Biochemist: What is the target, and where does the binder sit?

Structural biologist: It is a DUF2249 domain-containing protein from an unclassified Acidovorax, possibly just one domain of it. The site spans a strand, a helix and nearby loops. All structures and binding effects here are computed, with nothing measured at the bench.

Biochemist: The target sequence is MNTPQTPSATVDLRSVAPHNRHSLVFTTFKVLPPGAALEVINDHNPLPLRGQFDSGLFGAFSWTALENGPEQWRVEIVKPADSKPVHGVDSCCGACGG

The starting 72-residue minibinder is PPPPGTVMLTLRARGGAPRTLPFKPSERVMRRELRRVRRRLRREIPGITRRELRALMRIARATAREMMRLAQ

Predicted structure:
Amino acid sequence: MNTPQTPSATVDLRSVAPHNRHSLVFTTFKVLPPGAALEVINDHNPLPLRGQFDSGLFGAFSWTALENGPEQWRVEIVKPADSKPVHGVDSCCGACGG
Amino acid sequence: PPPPGTVMLTLRARGGAPRTLPFKPSERVMRRELRRVRRRLRREIPGITRRELRALMRIARATAREMMRLAQ
């Protein structure tokens, strides 16, 4: 009845040159609406990608391993829903720091 | 096997059929394909909101632009 109605996307990186994969994932994730999920399919363990998310988006994503190799890795990266007051405060006016 | 520099992006809105988009490094083809995807999404998901459709199209466009940038 009250299922979230957010779009989602799946990006298959196996046909993408390795040095382009992280940029493509970040570009796709950046434009996701809040609450949406991005699934990533890779032919290698995406630990380096996770590290970049930790560095650049700390606290702004959820990471769930759906498939853990050895031939295929699948992860789900969720952009948090607009449940944080910070997002609403930004649109209303930052109380401090802004 | 897909050509080098082609990404397979699958887009799905709320219970709709997934659509896989093979992007090529060509701005002209990209715009035509994006227009067809938009029309298909609206037809296949009648309850899709304008905001949801815009989000899906933003994803497809960002992917295509990145592919073109990387293909240089």

How do they meet?

Structural biologist: The binder's first strand pairs with the target strand from Ser8 to Asp12, while its second helix lies against the target helix and flanking residues. Each variant is compared with the parent, the best design so far.

Biochemist: Are Ala55→Gln and Ile59→Ala together expected to enhance or reduce affinity?

Structural biologist: Expected to reduce it. In the parent, Ala55 touches target Pro33, and Ile59 rests against target Ala9, Val31 and Leu32. The variant has no reliable placement. Shortening isoleucine may leave that hydrophobic patch unfilled, though glutamine could share the blame.

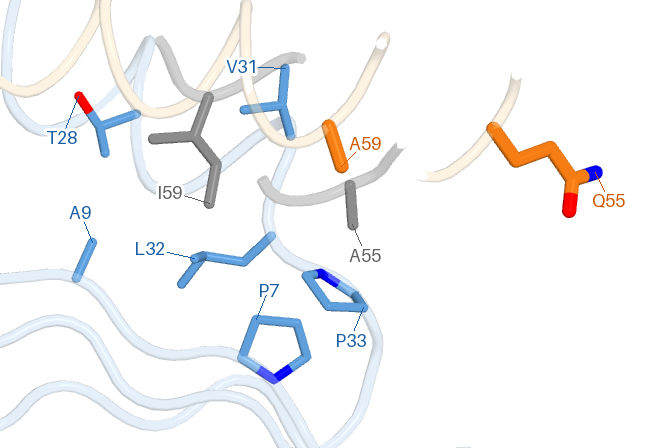
Ile59→Ala and Ala55→Gln on the parent's pose near target Ala9, Val31, Leu32 and Pro33, with old side chains gray, new ones orange and target residues blue. Each close-up shows one of several predicted models, with close polar atoms joined by dashes; the description keeps to bonds found in a majority of the models.

Biochemist: Arg14→Asn with Leu56→Asn: keep or toss?

Structural biologist: Toss; predicted binding worsens. Loop residue Arg14 hydrogen-bonds to target Gln5, and helical Leu56 lies against target Pro7. Asparagine has less reach than arginine and is more polar than leucine, but the variant's docking is too uncertain to show which matters.

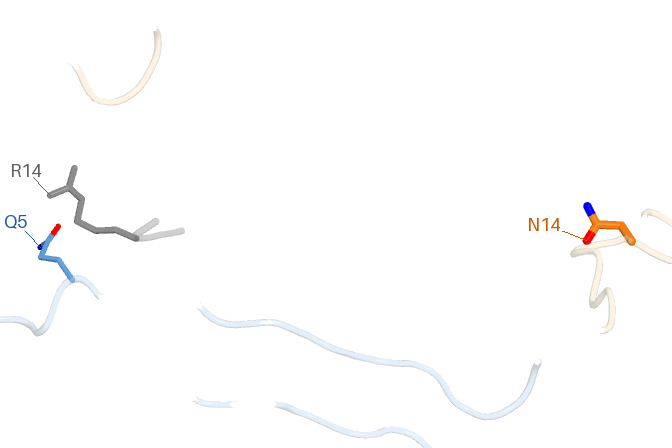
Arg14→Asn on the parent's pose, beside target Gln5.

Biochemist: Is Leu9→Phe with Glu52→Arg an upgrade?

Structural biologist: No, a predicted downgrade, with no dependable pose. The parent's strand residue Leu9 contacts target Val11, while helical Glu52 only grazes target Gln5 to Pro7. The bulkier ring or the reversed charge could be responsible.

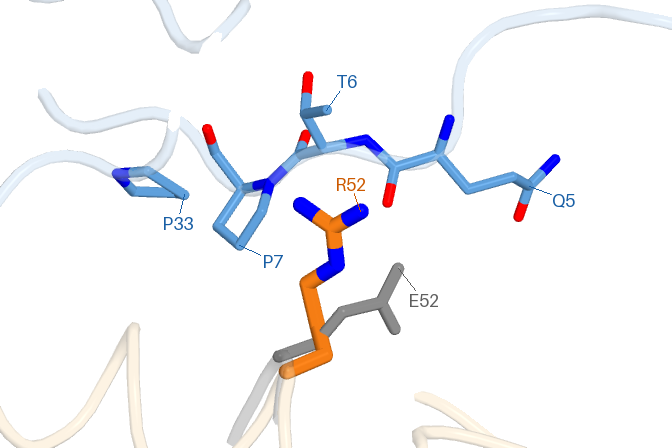
Glu52→Arg on the parent's pose, near target Gln5, Thr6 and Pro7.

Biochemist: What's the verdict on Thr63→Val with Ala71→Pro?

Structural biologist: Favourable: modelled binding improves, and this becomes the parent. Valine swaps threonine's hydroxyl for a methyl, keeping target Leu24 and adding Thr28, which plausibly suits this largely nonpolar helix face. Near the binder's end, Pro71 makes a backbone hydrogen bond to target Asn20, where alanine had no lasting contact. Leu9 loses its packing against target Val11. Either substitution could supply the gain.

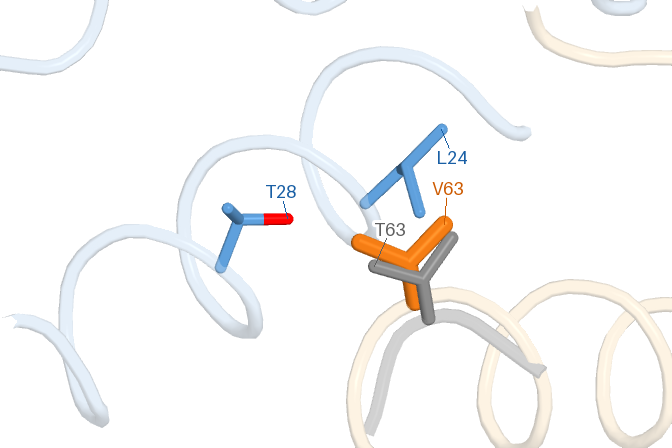
Thr63→Val beside target Leu24 and Thr28.

Biochemist: Should Leu56→Phe with Leu70→Phe raise or lower affinity?

Structural biologist: Neither, by prediction, so the parent stays. Phe56 touches target Pro7 as leucine did. Loop residue Phe70 keeps target Asn20 and trades Ser23 for His19. Binder Leu11 gains target Ala9, but Met67 leaves target Leu24 and Pro71 loses its hydrogen bond, so gains and losses may cancel.

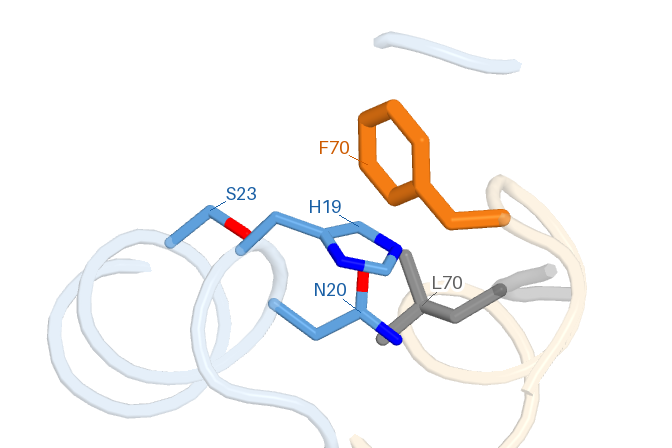
Leu70→Phe near target His19, Asn20 and Ser23.

Biochemist: Keep or toss Leu56→Lys with Gln72→Tyr?

Structural biologist: Toss; computed binding is much worse, and the placement is unclear. Lysine puts a charge where leucine meets target Pro7, possibly a poor match for that nonpolar ring. Terminal Gln72 only brushes target Ala17, His19 and Asn20, but tyrosine's effect can't be separated out.

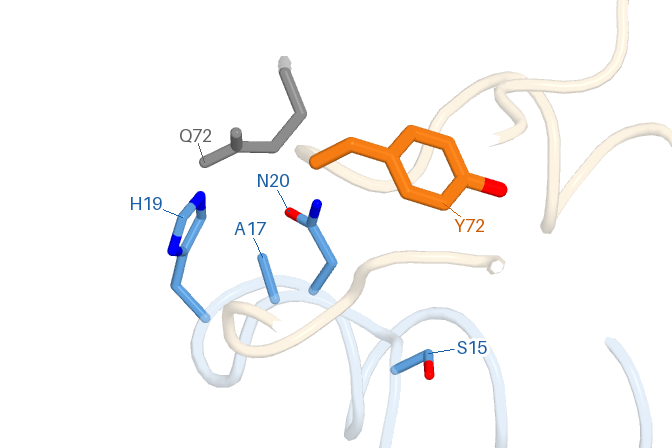
Gln72→Tyr on the parent's pose, near target Ala17, His19 and Asn20.

Biochemist: Is Pro25→Ala an upgrade?

Structural biologist: Yes, a predicted upgrade, and it carries forward. Neither residue at this loop position holds a contact with the target, although binder Glu52 now settles against target Pro7. Removing proline's backbone constraint might let the binder adjust, but the contacts don't establish why it helps.

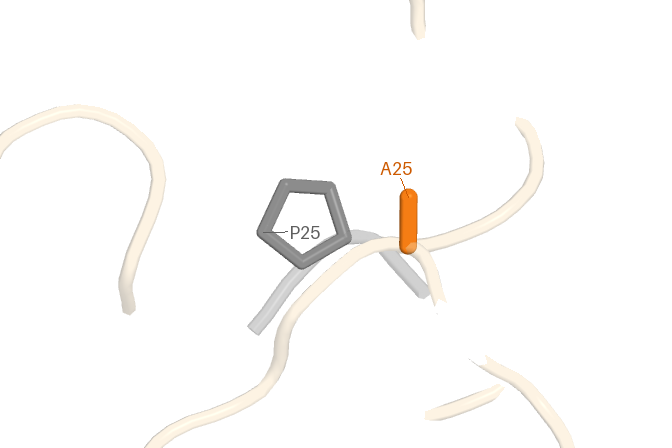
Pro25→Ala, with no target residue close enough to draw.

Biochemist: Your verdict on Leu9→Arg with Thr10→Ala?

Structural biologist: Unfavourable, with much weaker predicted binding and no trustworthy pose. Leu9 now only skims target Ala9 to Val11, while binder Thr10 pairs backbone to backbone with target Thr10. Alanine can make those bonds but favours strands less, and arginine brings charge to a hydrophobic position. Either might unsettle the pairing.

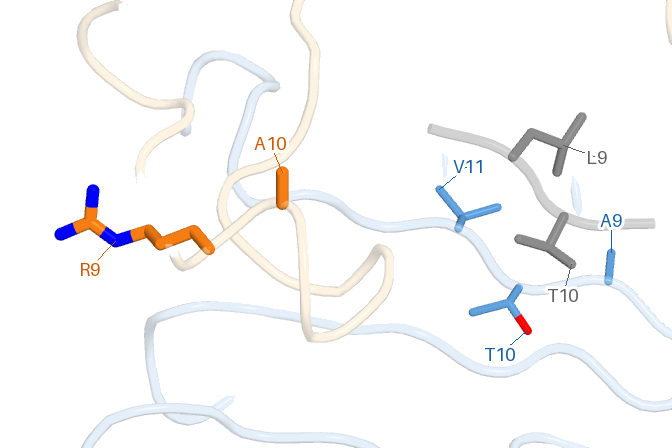
Thr10→Ala and Leu9→Arg on the parent's pose, beside target Ala9, Thr10 and Val11.

Biochemist: Is Val7→Ala expected to enhance or reduce affinity?

Structural biologist: Expected to reduce it. From the binder's strand, valine reaches target Val16 and Leu24; alanine holds neither. Binder Val63 also loses Leu24, though Arg14 picks up target Gln5. A lone methyl seems too small for this hydrophobic spot.

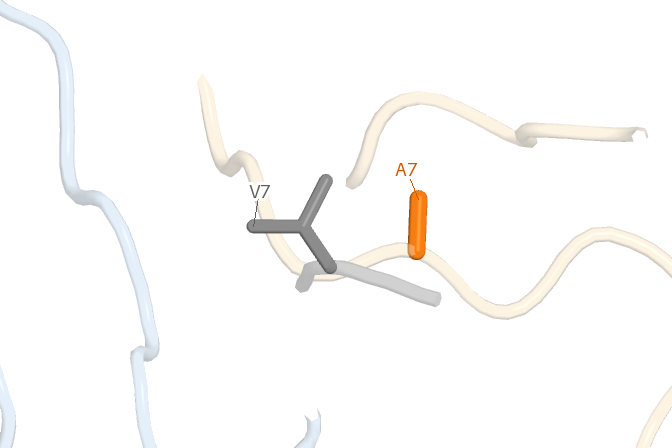
Val7→Ala, with the parent laid onto the variant's pose.

Biochemist: Glu66→Gln with Pro71→Ser: keep or toss?

Structural biologist: Toss; modelled binding falls sharply. Helical Glu66 hydrogen-bonds to target Ser23 and Thr27. Glutamine still lies against target Leu24 and Thr27 but makes neither bond, perhaps because an amide is a weaker acceptor than a carboxylate. Ser71 also gives up the bond to target Asn20, and binder Glu52 and Ala55 slip off target Pro7 and Pro33.

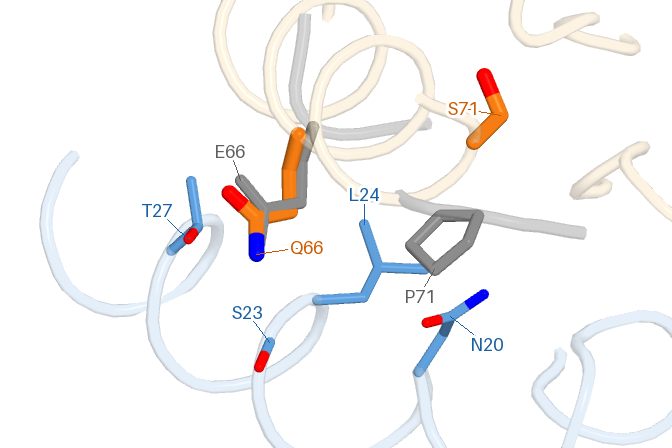
Glu66→Gln and Pro71→Ser near target Asn20, Ser23, Leu24 and Thr27.

Biochemist: Is Val63→Ser with Glu66→Gln an upgrade?

Structural biologist: No, a large predicted downgrade, with no convincing docking. Small, polar serine replaces the valine against target Leu24 and Thr28, and the carboxylate bonding to target Ser23 and Thr27 is gone. Both changes could loosen the hold on that helix.

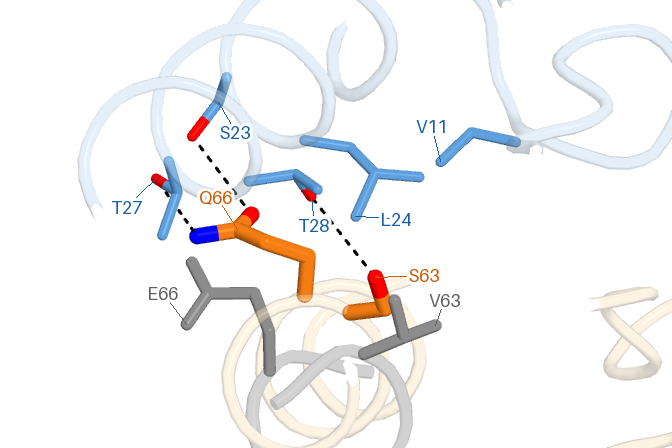
Glu66→Gln and Val63→Ser near target Ser23, Leu24, Thr27 and Thr28.

Biochemist: What's the verdict on Ala55→Arg with Leu70→Ala?

Structural biologist: Unfavourable; computed binding weakens. Arg55 still touches target Pro33, but Ala70 lacks leucine's contact with target Asn20. Binder Glu52 and Leu56 leave target Pro7, and Val63 leaves target Thr28. The helix may sit less snugly, owing to either substitution.

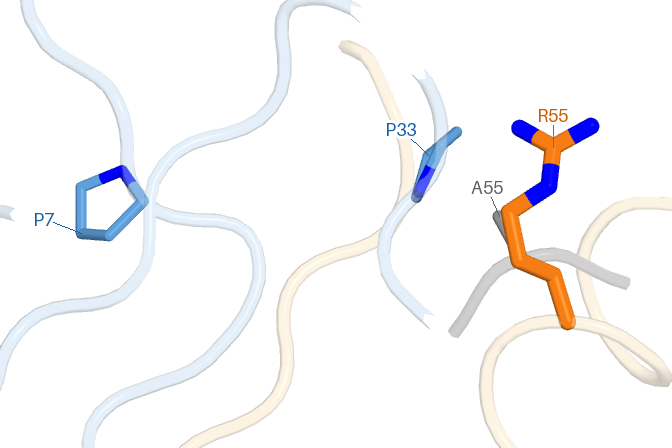
Ala55→Arg near target Pro7 and Pro33.

Biochemist: Should Glu66→Ala raise or lower affinity?

Structural biologist: Lower it, by prediction. Alanine touches target Leu24, Thr27 and Thr28 but cannot replace glutamate's bonds to Ser23 and Thr27. Packing shifts elsewhere too: binder Leu11 gains target Ala9, for example, while Val7 loses target Leu24. As a lone substitution, it is the clearest sign that glutamate's hydrogen bonds matter.

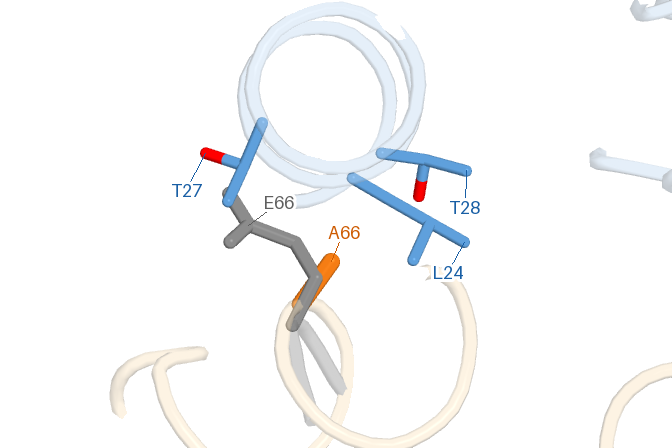
Glu66→Ala near target Leu24, Thr27 and Thr28, with the parent laid onto the variant's pose.

Biochemist: Keep or toss Leu9→Lys with Glu52→Tyr?

Structural biologist: Toss; predicted binding is far worse, and the pose is unresolved. Tyrosine adds bulk where Glu52 meets target Pro7. Leu9 hardly contacts the target, so any harm from lysine might come through the binder's own fold.

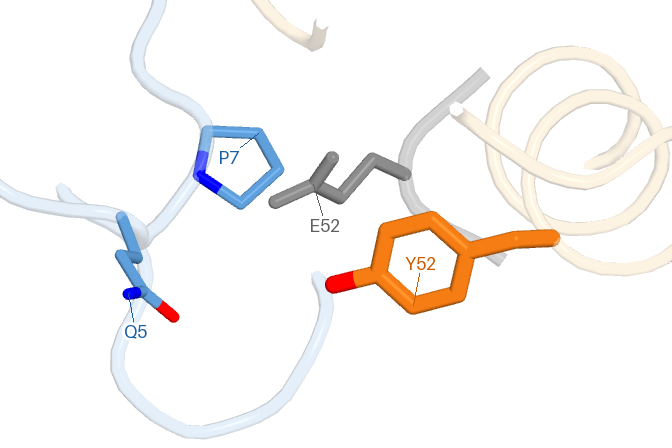
Glu52→Tyr on the parent's pose, near target Gln5 and Pro7.

Biochemist: Is Arg14→Trp an upgrade?

Structural biologist: No, a modelled downgrade. Arginine has no persistent contact in this parent, whereas tryptophan lies along target Gln5, Thr6 and Pro7 and hydrogen-bonds to Gln5's backbone. Binder Leu11 also gains target Ala9. However, binder Val7, Glu52 and Ile59 lose target Leu24, Pro7 and Val31, respectively. Gripping the target's tail may cost better packing elsewhere.

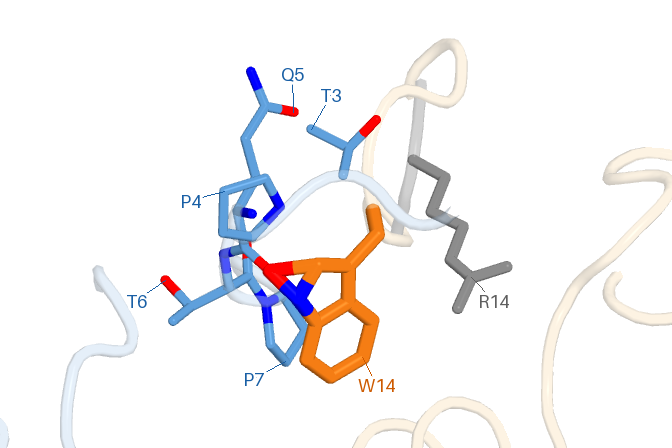
Arg14→Trp beside target Gln5, Thr6 and Pro7.

Biochemist: Your verdict on Val7→Ser with Leu9→Glu?

Structural biologist: Unfavourable, with far weaker computed binding and no credible placement. Two hydrophobic strand residues turn polar, including the valine against target Val16 and Leu24. Losing it fits the result for Val7→Ala, and a charge at position 9 may add to the cost.

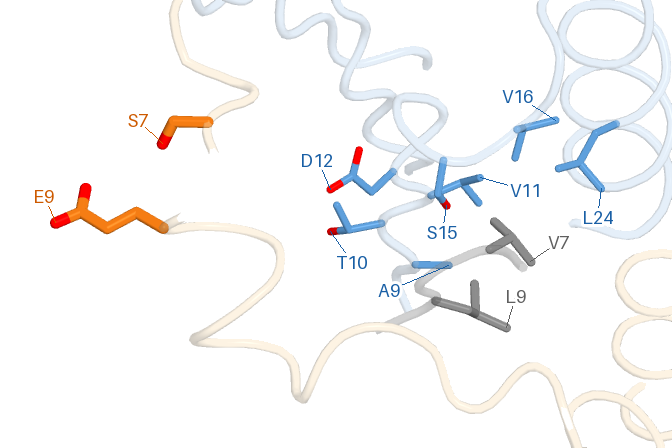
Val7→Ser and Leu9→Glu on the parent's pose, near target Val11, Val16 and Leu24.

Biochemist: Are Gly16→His and Pro22→Ala together expected to enhance or reduce affinity?

Structural biologist: Expected to enhance it greatly, so both are kept. Neither position, one in a loop and one in the second strand, holds a target contact before or after. Binder Thr6's bond to target Ser15 becomes backbone to backbone, while Glu52 loses target Pro7 and Val63 loses target Leu24. That hardly explains so large a gain. A better-organised binder is possible, since glycine is flexible and proline disrupts strands.

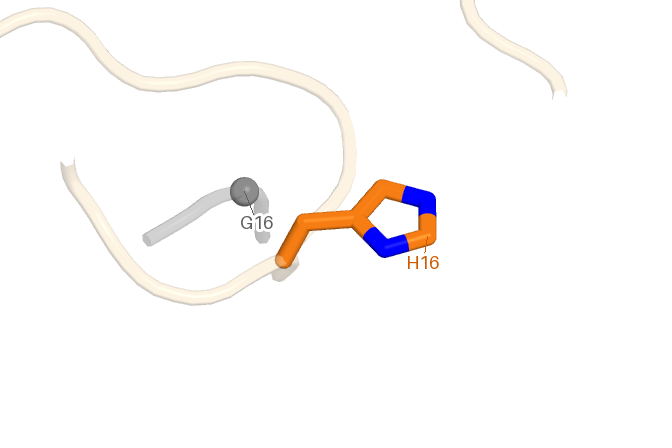
Gly16→His, with no target residue close enough to draw.

Biochemist: Which design is best overall?

Structural biologist: That last variant, carrying Gly16→His, Pro22→Ala, Pro25→Ala, Thr63→Val and Ala71→Pro. It has a confidently modelled interface and far better predicted binding than the start. Its sequence is PPPPGTVMLTLRARGHAPRTLAFKASERVMRRELRRVRRRLRREIPGITRRELRALMRIARAVAREMMRLPQ

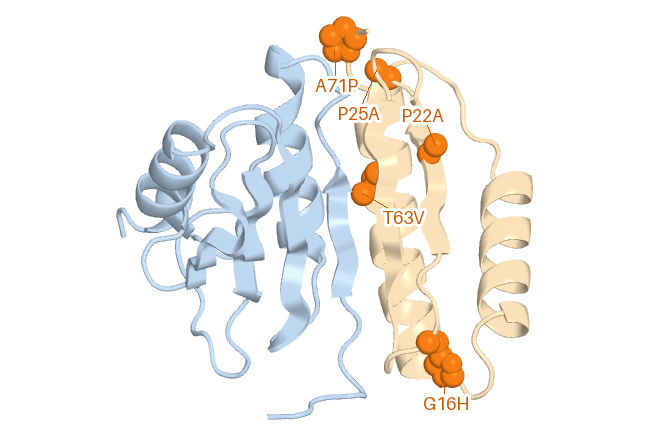
The final complex, with the target pale blue, the binder pale orange and side chains that differ from the start as orange spheres.

Biochemist: So what does this target want from a binder?

Structural biologist: The predictions favour backbone pairing from binder Gly5, Thr6, Met8, Thr10 and Arg12 to target Ser15, Asp12, Thr10 and Ser8. Beside that, they favour hydrophobic side chains: Val7 against target Val11, Val16 and Leu24, Leu56 against target Pro7, Ile59 against target Ala9 and Leu32, and Val63 against target Thr28. Glu66 supplies a carboxylate for target Ser23 and Thr27, while Leu70 and Pro71 meet target Asn20. Positions away from the interface also count, with alanine preferred to proline at 25.

They argue against alanine at 7 or 66 and tryptophan at 14. Charge at 9, polar residues at 56, serine at 63 and alanine at 59 also look best avoided, though that evidence comes only from paired substitutions.